Nanobody design against a Clostridium ImmA/IrrE family metallo-endopeptidase

Target sequence: MILKDPVIKKLIKLANKKNMKVKLVDFKAHRGLLKGNRIGIDSKLNIDDLRYTLAHELAHAYLHIDKGDTIRSELHEEYEEQANRTANLIIDLLSLDNNTIDL

Starting nanobody, numbered sequentially rather than by an antibody scheme: DVQLVESGGGLVQPGGSLRLSCAASGDTSRIFMMGWYRQAPGKQRELVATITRKGTTEYADSVKGRFTISRDNAKNTVYLQMNSLRPEDTAVYYCNADEPDSEGYLDVYWGQGTLVTVSS

All structures and effects on binding described here come from computer prediction, and none from laboratory measurement.

1. Once Y105T is made, the binder is predicted to grip the target much more loosely than the starting design, which remains the incumbent, or best design so far. Y105, in the binder's CDR3 loop, lies against the target's strand residues K21, V22, K23 and R38. Lysine and arginine have long hydrocarbon stems on which an aromatic ring can rest. Threonine is probably too short to cover them, although the variant has no reliable bound structure to confirm this.

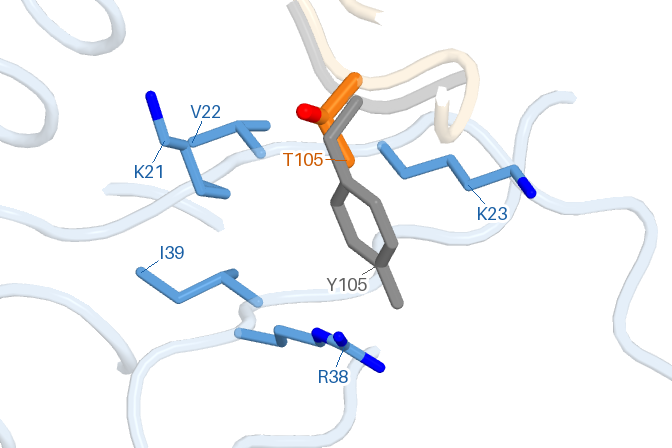
Y105T beside target K21, V22, K23 and R38, with the old side chain in gray, the new one in orange and target residues in blue. The close-ups each come from a single predicted structure, whose polar contacts are dashed; the discussion ignores those that don't recur across predictions.

2. The binder with Y105V+V108E is a much weaker predicted hit than the incumbent. Besides removing the ring, this variant puts a charge at CDR3 position 108, where valine packs against K9 and I12 of the target's helix. No dependable pose emerges. The first variant suggests that losing the ring could be enough, so the effect of the glutamate is unknown.

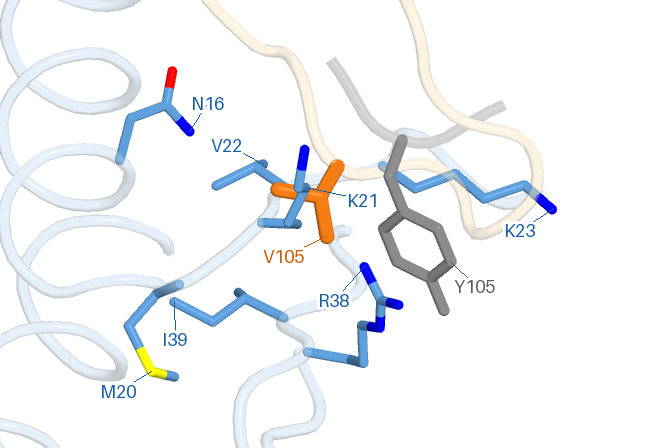
Y105V, with the variant laid onto the earlier design's pose, near target K21, V22, K23 and R38.

3. T50E, compared with the incumbent, produces looser predicted binding. T50, in CDR2, touches K4 in the target's N-terminal loop. Glutamate might seem a natural partner for lysine, but it only packs there and forms no salt bridge, while binder M33 loses its contact with K4. Binder E58 already pairs with that lysine, so a second acid may pay the cost of shedding water for little return.

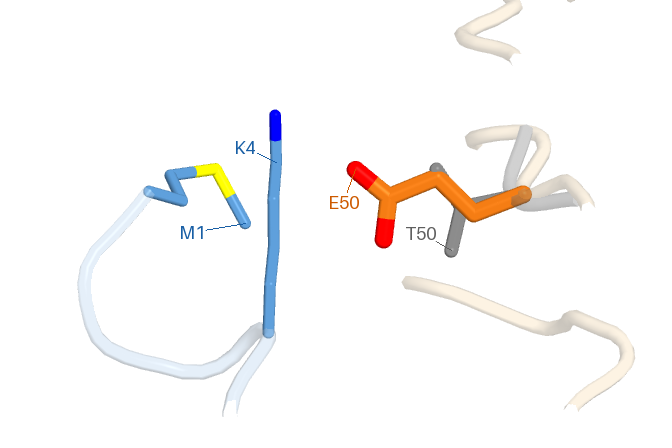
T50E beside target M1 and K4.

4. Once F32I+E58D is made, the binder is expected to grip more tightly than the incumbent, and both replacements are carried forward. In CDR1, F32 only grazes target L3, and I32 has no steady contact. In CDR2, the shorter D58 keeps the salt bridge to target K4 but gives up the packing that E58 provided. Elsewhere, binder E103 gains a salt bridge to target R38, and binder Q39 loses its hydrogen bond to the backbone of target N98. Since the replacements come together, neither can take the credit.

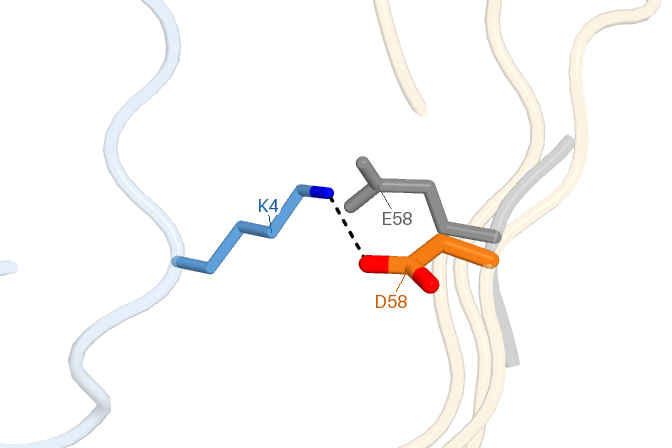
E58D beside target K4.

5. The binder with L106F is a comparable predicted hit to the incumbent, so leucine stays. This CDR3 residue hydrogen-bonds through its backbone to target N16 and to the backbone of target V22. Phenylalanine keeps those bonds while trading packing on target I12 for packing on L3. The bridge from binder E103 to target R38 and the packing of binder V108 on target K9 lapse without evident cost. The main chain may matter more here than the side chain.

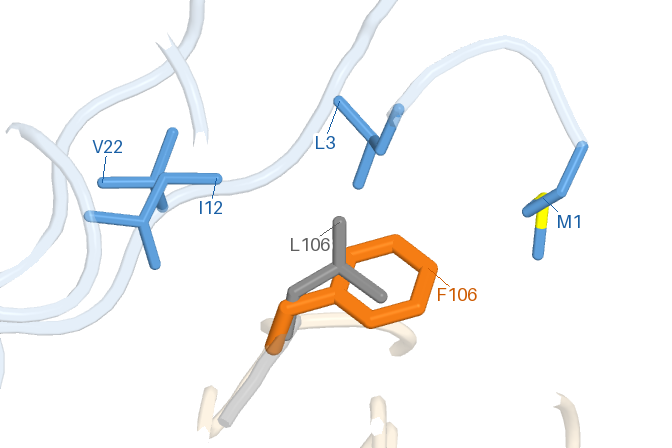
L106F among target M1, L3, I12 and V22.

6. Y105F, compared with the incumbent, produces equivalent predicted binding and is not adopted. Phenylalanine covers target K21, V22, K23 and R38 just as tyrosine does. Because the two differ only by a hydroxyl group, we can infer that the ring does the useful work.

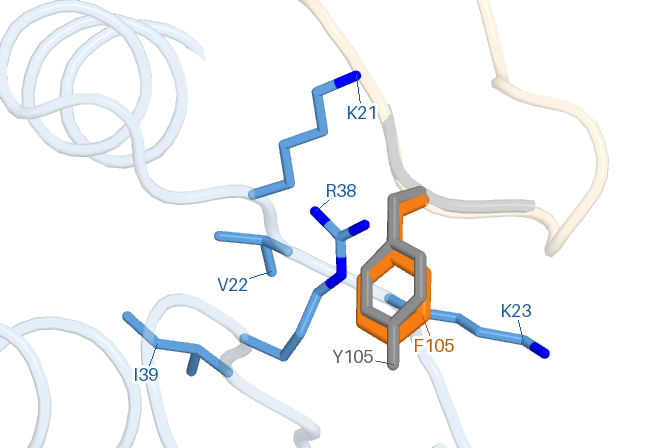
Y105F against target K21, V22, K23 and R38.

7. Once D101E is made, the modelled binder grips more loosely than the incumbent. D101, in CDR3, forms a salt bridge with target K21, and the longer glutamate keeps it and adds packing. Binder E103 loses its bridge to target R38, and binder L106 leaves target I12. Similar losses are harmless with L106F, however, so the contacts do not really explain the decline.

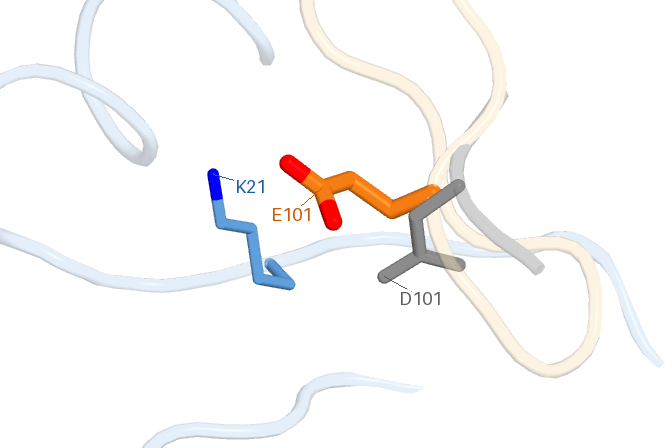
D101E beside target K21.

8. The binder with N96P+L106M is a far weaker predicted hit than the incumbent. N96, at the base of CDR3, hydrogen-bonds to and packs against target K9, while L106 rests on target I12. The variant cannot be placed on the target with confidence. Proline is the likelier culprit, since it restricts the backbone and position 106 has already accepted another hydrophobic residue, but the pair does not prove this.

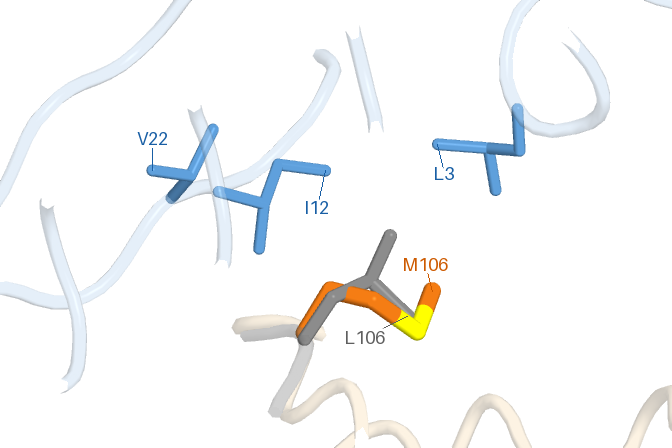
L106M near target L3, I12 and V22.

9. L106Y, compared with the incumbent, produces about the same predicted binding, and leucine again stays. Tyrosine loses the packing on target I12 and finds no substitute, yet the backbone bonds to target N16 and V22 survive. This strengthens the inference that position 106 contributes mainly through its backbone.

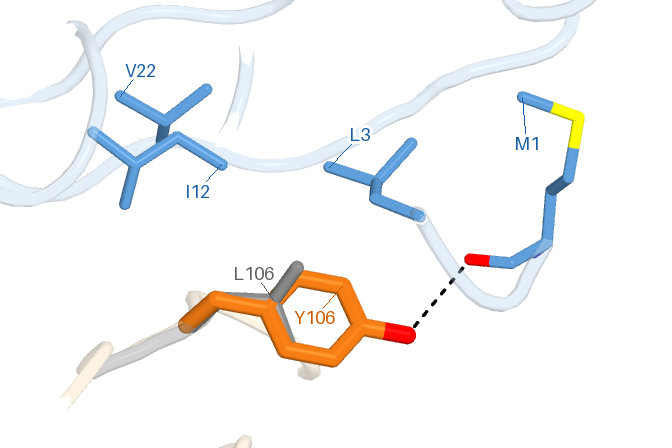
L106Y near target M1, L3, I12 and V22.

10. Once D98W is made, the binder is predicted to grip far more loosely than the incumbent. D98, in CDR3, forms a salt bridge with target K9, a lysine also contacted by binder Y37, N96 and V108. Tryptophan removes the countercharge and brings a bulky ring into this busy spot. Either could be responsible, and there is no trustworthy pose to distinguish them.

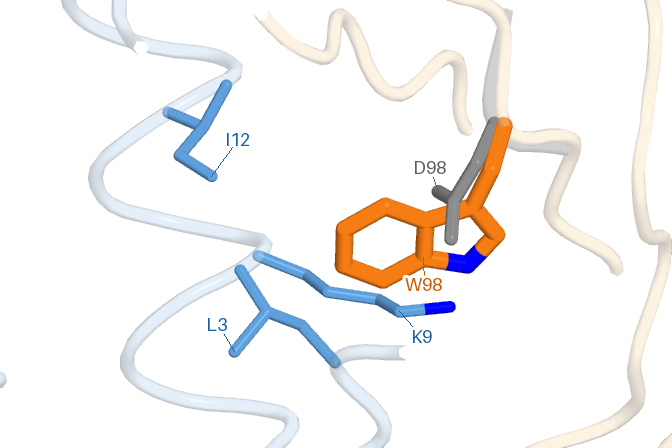
D98W, with the variant laid onto the earlier design's pose, near target L3, K9 and I12.

11. The binder with Y105N is a weaker predicted hit than the incumbent. Asparagine still touches target K21 but loses V22, K23 and R38. The decline is milder than with threonine, yet the inference is the same: a small side chain cannot cover the surface that an aromatic ring spans.

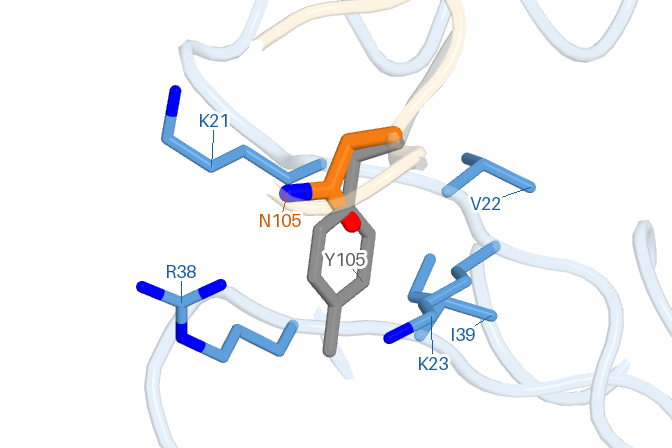
Y105N beside target K21, V22, K23 and R38.

12. G104S+D107N, compared with the incumbent, produces equivalent predicted binding, and neither replacement is kept. Both lie in CDR3. Position 104 only brushes target V22 and K23, and position 107 only brushes target N16, before and after the change. With so little contact at stake, an added small side chain and a lost charge appear to be tolerated together.

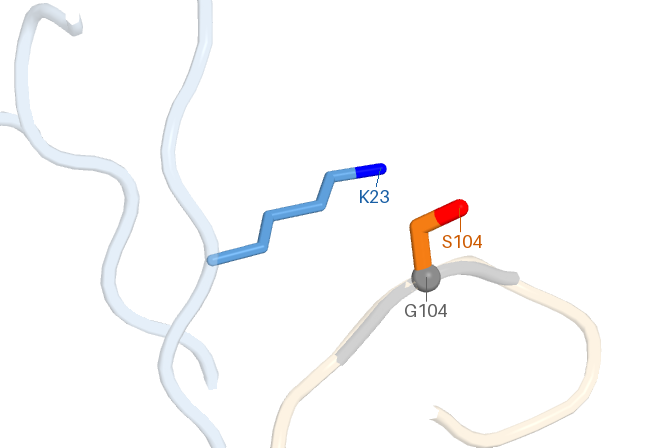
G104S near target K23.

13. Once T50M is made, the binder is expected to grip more tightly than the incumbent, and this variant takes its place. In the outgoing incumbent, T50 makes only glancing contact with target K4, whereas methionine packs against both K4 and I2. Binder D98 also gains packing on target K9. Binder M33 loses K4, as it does with T50E, so that loss cannot explain the opposite outcomes. A long, flexible, nonpolar side chain seems to suit the isoleucine and the lysine stem better than an acid does.

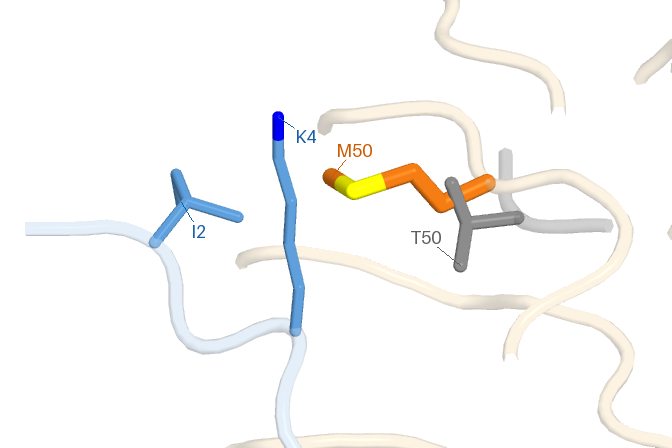
T50M against target I2 and K4.

14. The binder with P100K is a stronger predicted hit and becomes the incumbent. Neither proline nor lysine at this CDR3 position makes steady contact with the target, but other contacts shift. Binder D107 gains a salt bridge to target K13 and a hydrogen bond to N16, and the backbone of binder G42 bonds to target D97. Meanwhile, binder R45, L106 and V108 lose contacts with target K10, L3 and N16, respectively. Removing proline may let the loop settle differently, though the contacts leave the cause uncertain.

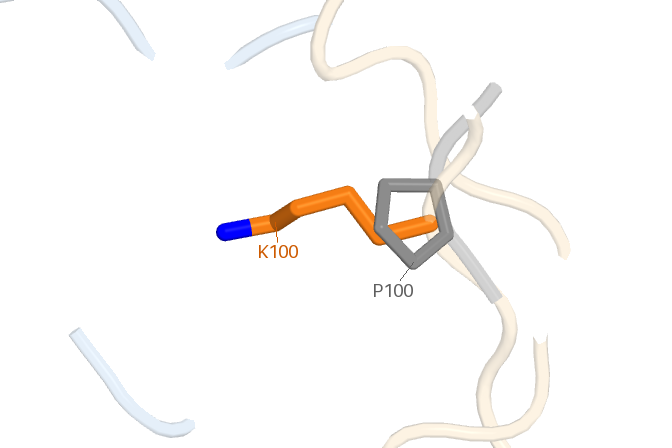
P100K, with no target residue close enough to be drawn.

15. N96V, compared with the incumbent, produces equivalent predicted binding, so asparagine stays. Valine cannot make the hydrogen bond to target K9 and scarcely touches it. Binder Y37 also loses its hydrogen bond to K9, and binder M50 its packing on target I2, while binder D58 gains packing on K4. The asparagine's bond thus looks dispensable, which suggests that its loss alone does not explain the result of N96P+L106M.

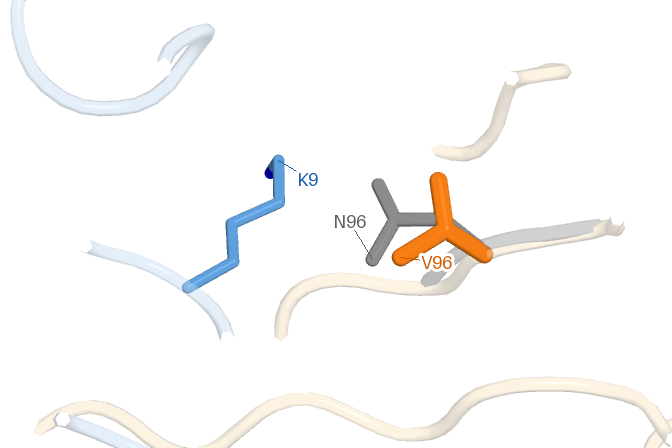
N96V near target K9.

16. Once D107P is made, the modelled binder grips much more loosely than the incumbent. D107 forms a salt bridge with target K13 and both hydrogen-bonds to and packs against N16; proline retains only a faint contact with N16. Its neighbours change too: binder L106 loses its packing on target I12 and its backbone bond to N16, and the backbone bond of binder V108 moves from K13 to N16. Proline has a rigid ring and no amide hydrogen, so it may distort this stretch as well as removing the charge.

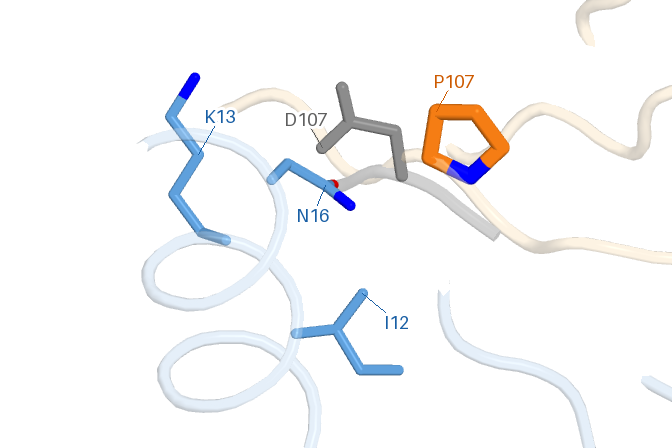
D107P beside target I12, K13 and N16.

17. The binder with D107G is a comparable predicted hit to the incumbent, which is retained. Glycine also gives up the salt bridge to target K13 and the hydrogen bond to N16, and the backbone bonds from binder V108 to target K13 and binder G42 to target D97 disappear. Binder L106, however, keeps its contacts. The damage from proline therefore probably comes from backbone distortion rather than from losing the aspartate.

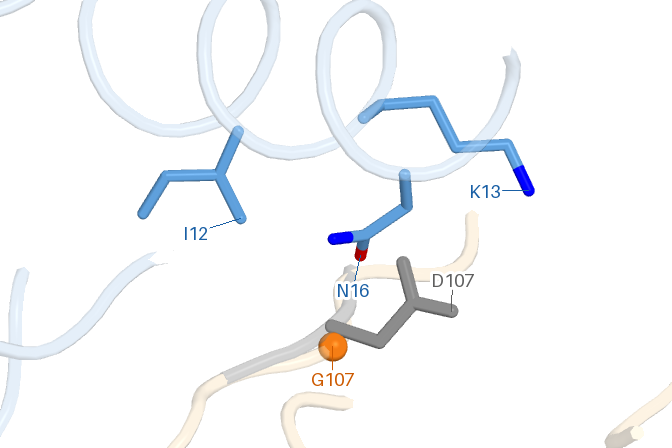
D107G beside target I12, K13 and N16.

The best design overall carries F32I+T50M+E58D+P100K. It is predicted to bind far better than the start, with moderate confidence in the modelled interface.

Final sequence: DVQLVESGGGLVQPGGSLRLSCAASGDTSRIIMMGWYRQAPGKQRELVAMITRKGTTDYADSVKGRFTISRDNAKNTVYLQMNSLRPEDTAVYYCNADEKDSEGYLDVYWGQGTLVTVSS

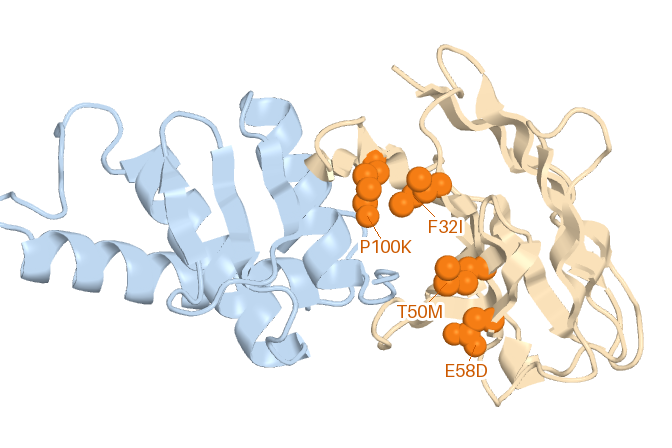
The whole final complex, with the target in pale blue, the binder in pale orange and the side chains that differ from the start as orange spheres.

Against this lysine-rich face, the predictions favor an aromatic ring at binder position 105, either tyrosine or phenylalanine, to cover target K21, V22, K23 and R38. They favor aspartate at 98 opposite target K9, and aspartate over glutamate at 101 near K21. Around target I2 and K4, they favor a nonpolar methionine at 50, with an acid at 58 supplying the salt bridge. Lysine is preferred to proline at 100, apparently through an indirect effect. Binder framework residues Y37, Q44, R45, L47 and W110 also line the modelled interface, but their importance is untested.

Positions 106 and 107 accept several side chains, seemingly provided that the backbone of 106 can still bond to target N16 and V22. The predictions argue against small residues at 105, glutamate at 50, tryptophan at 98 and proline at 107, and, less certainly, against proline at 96.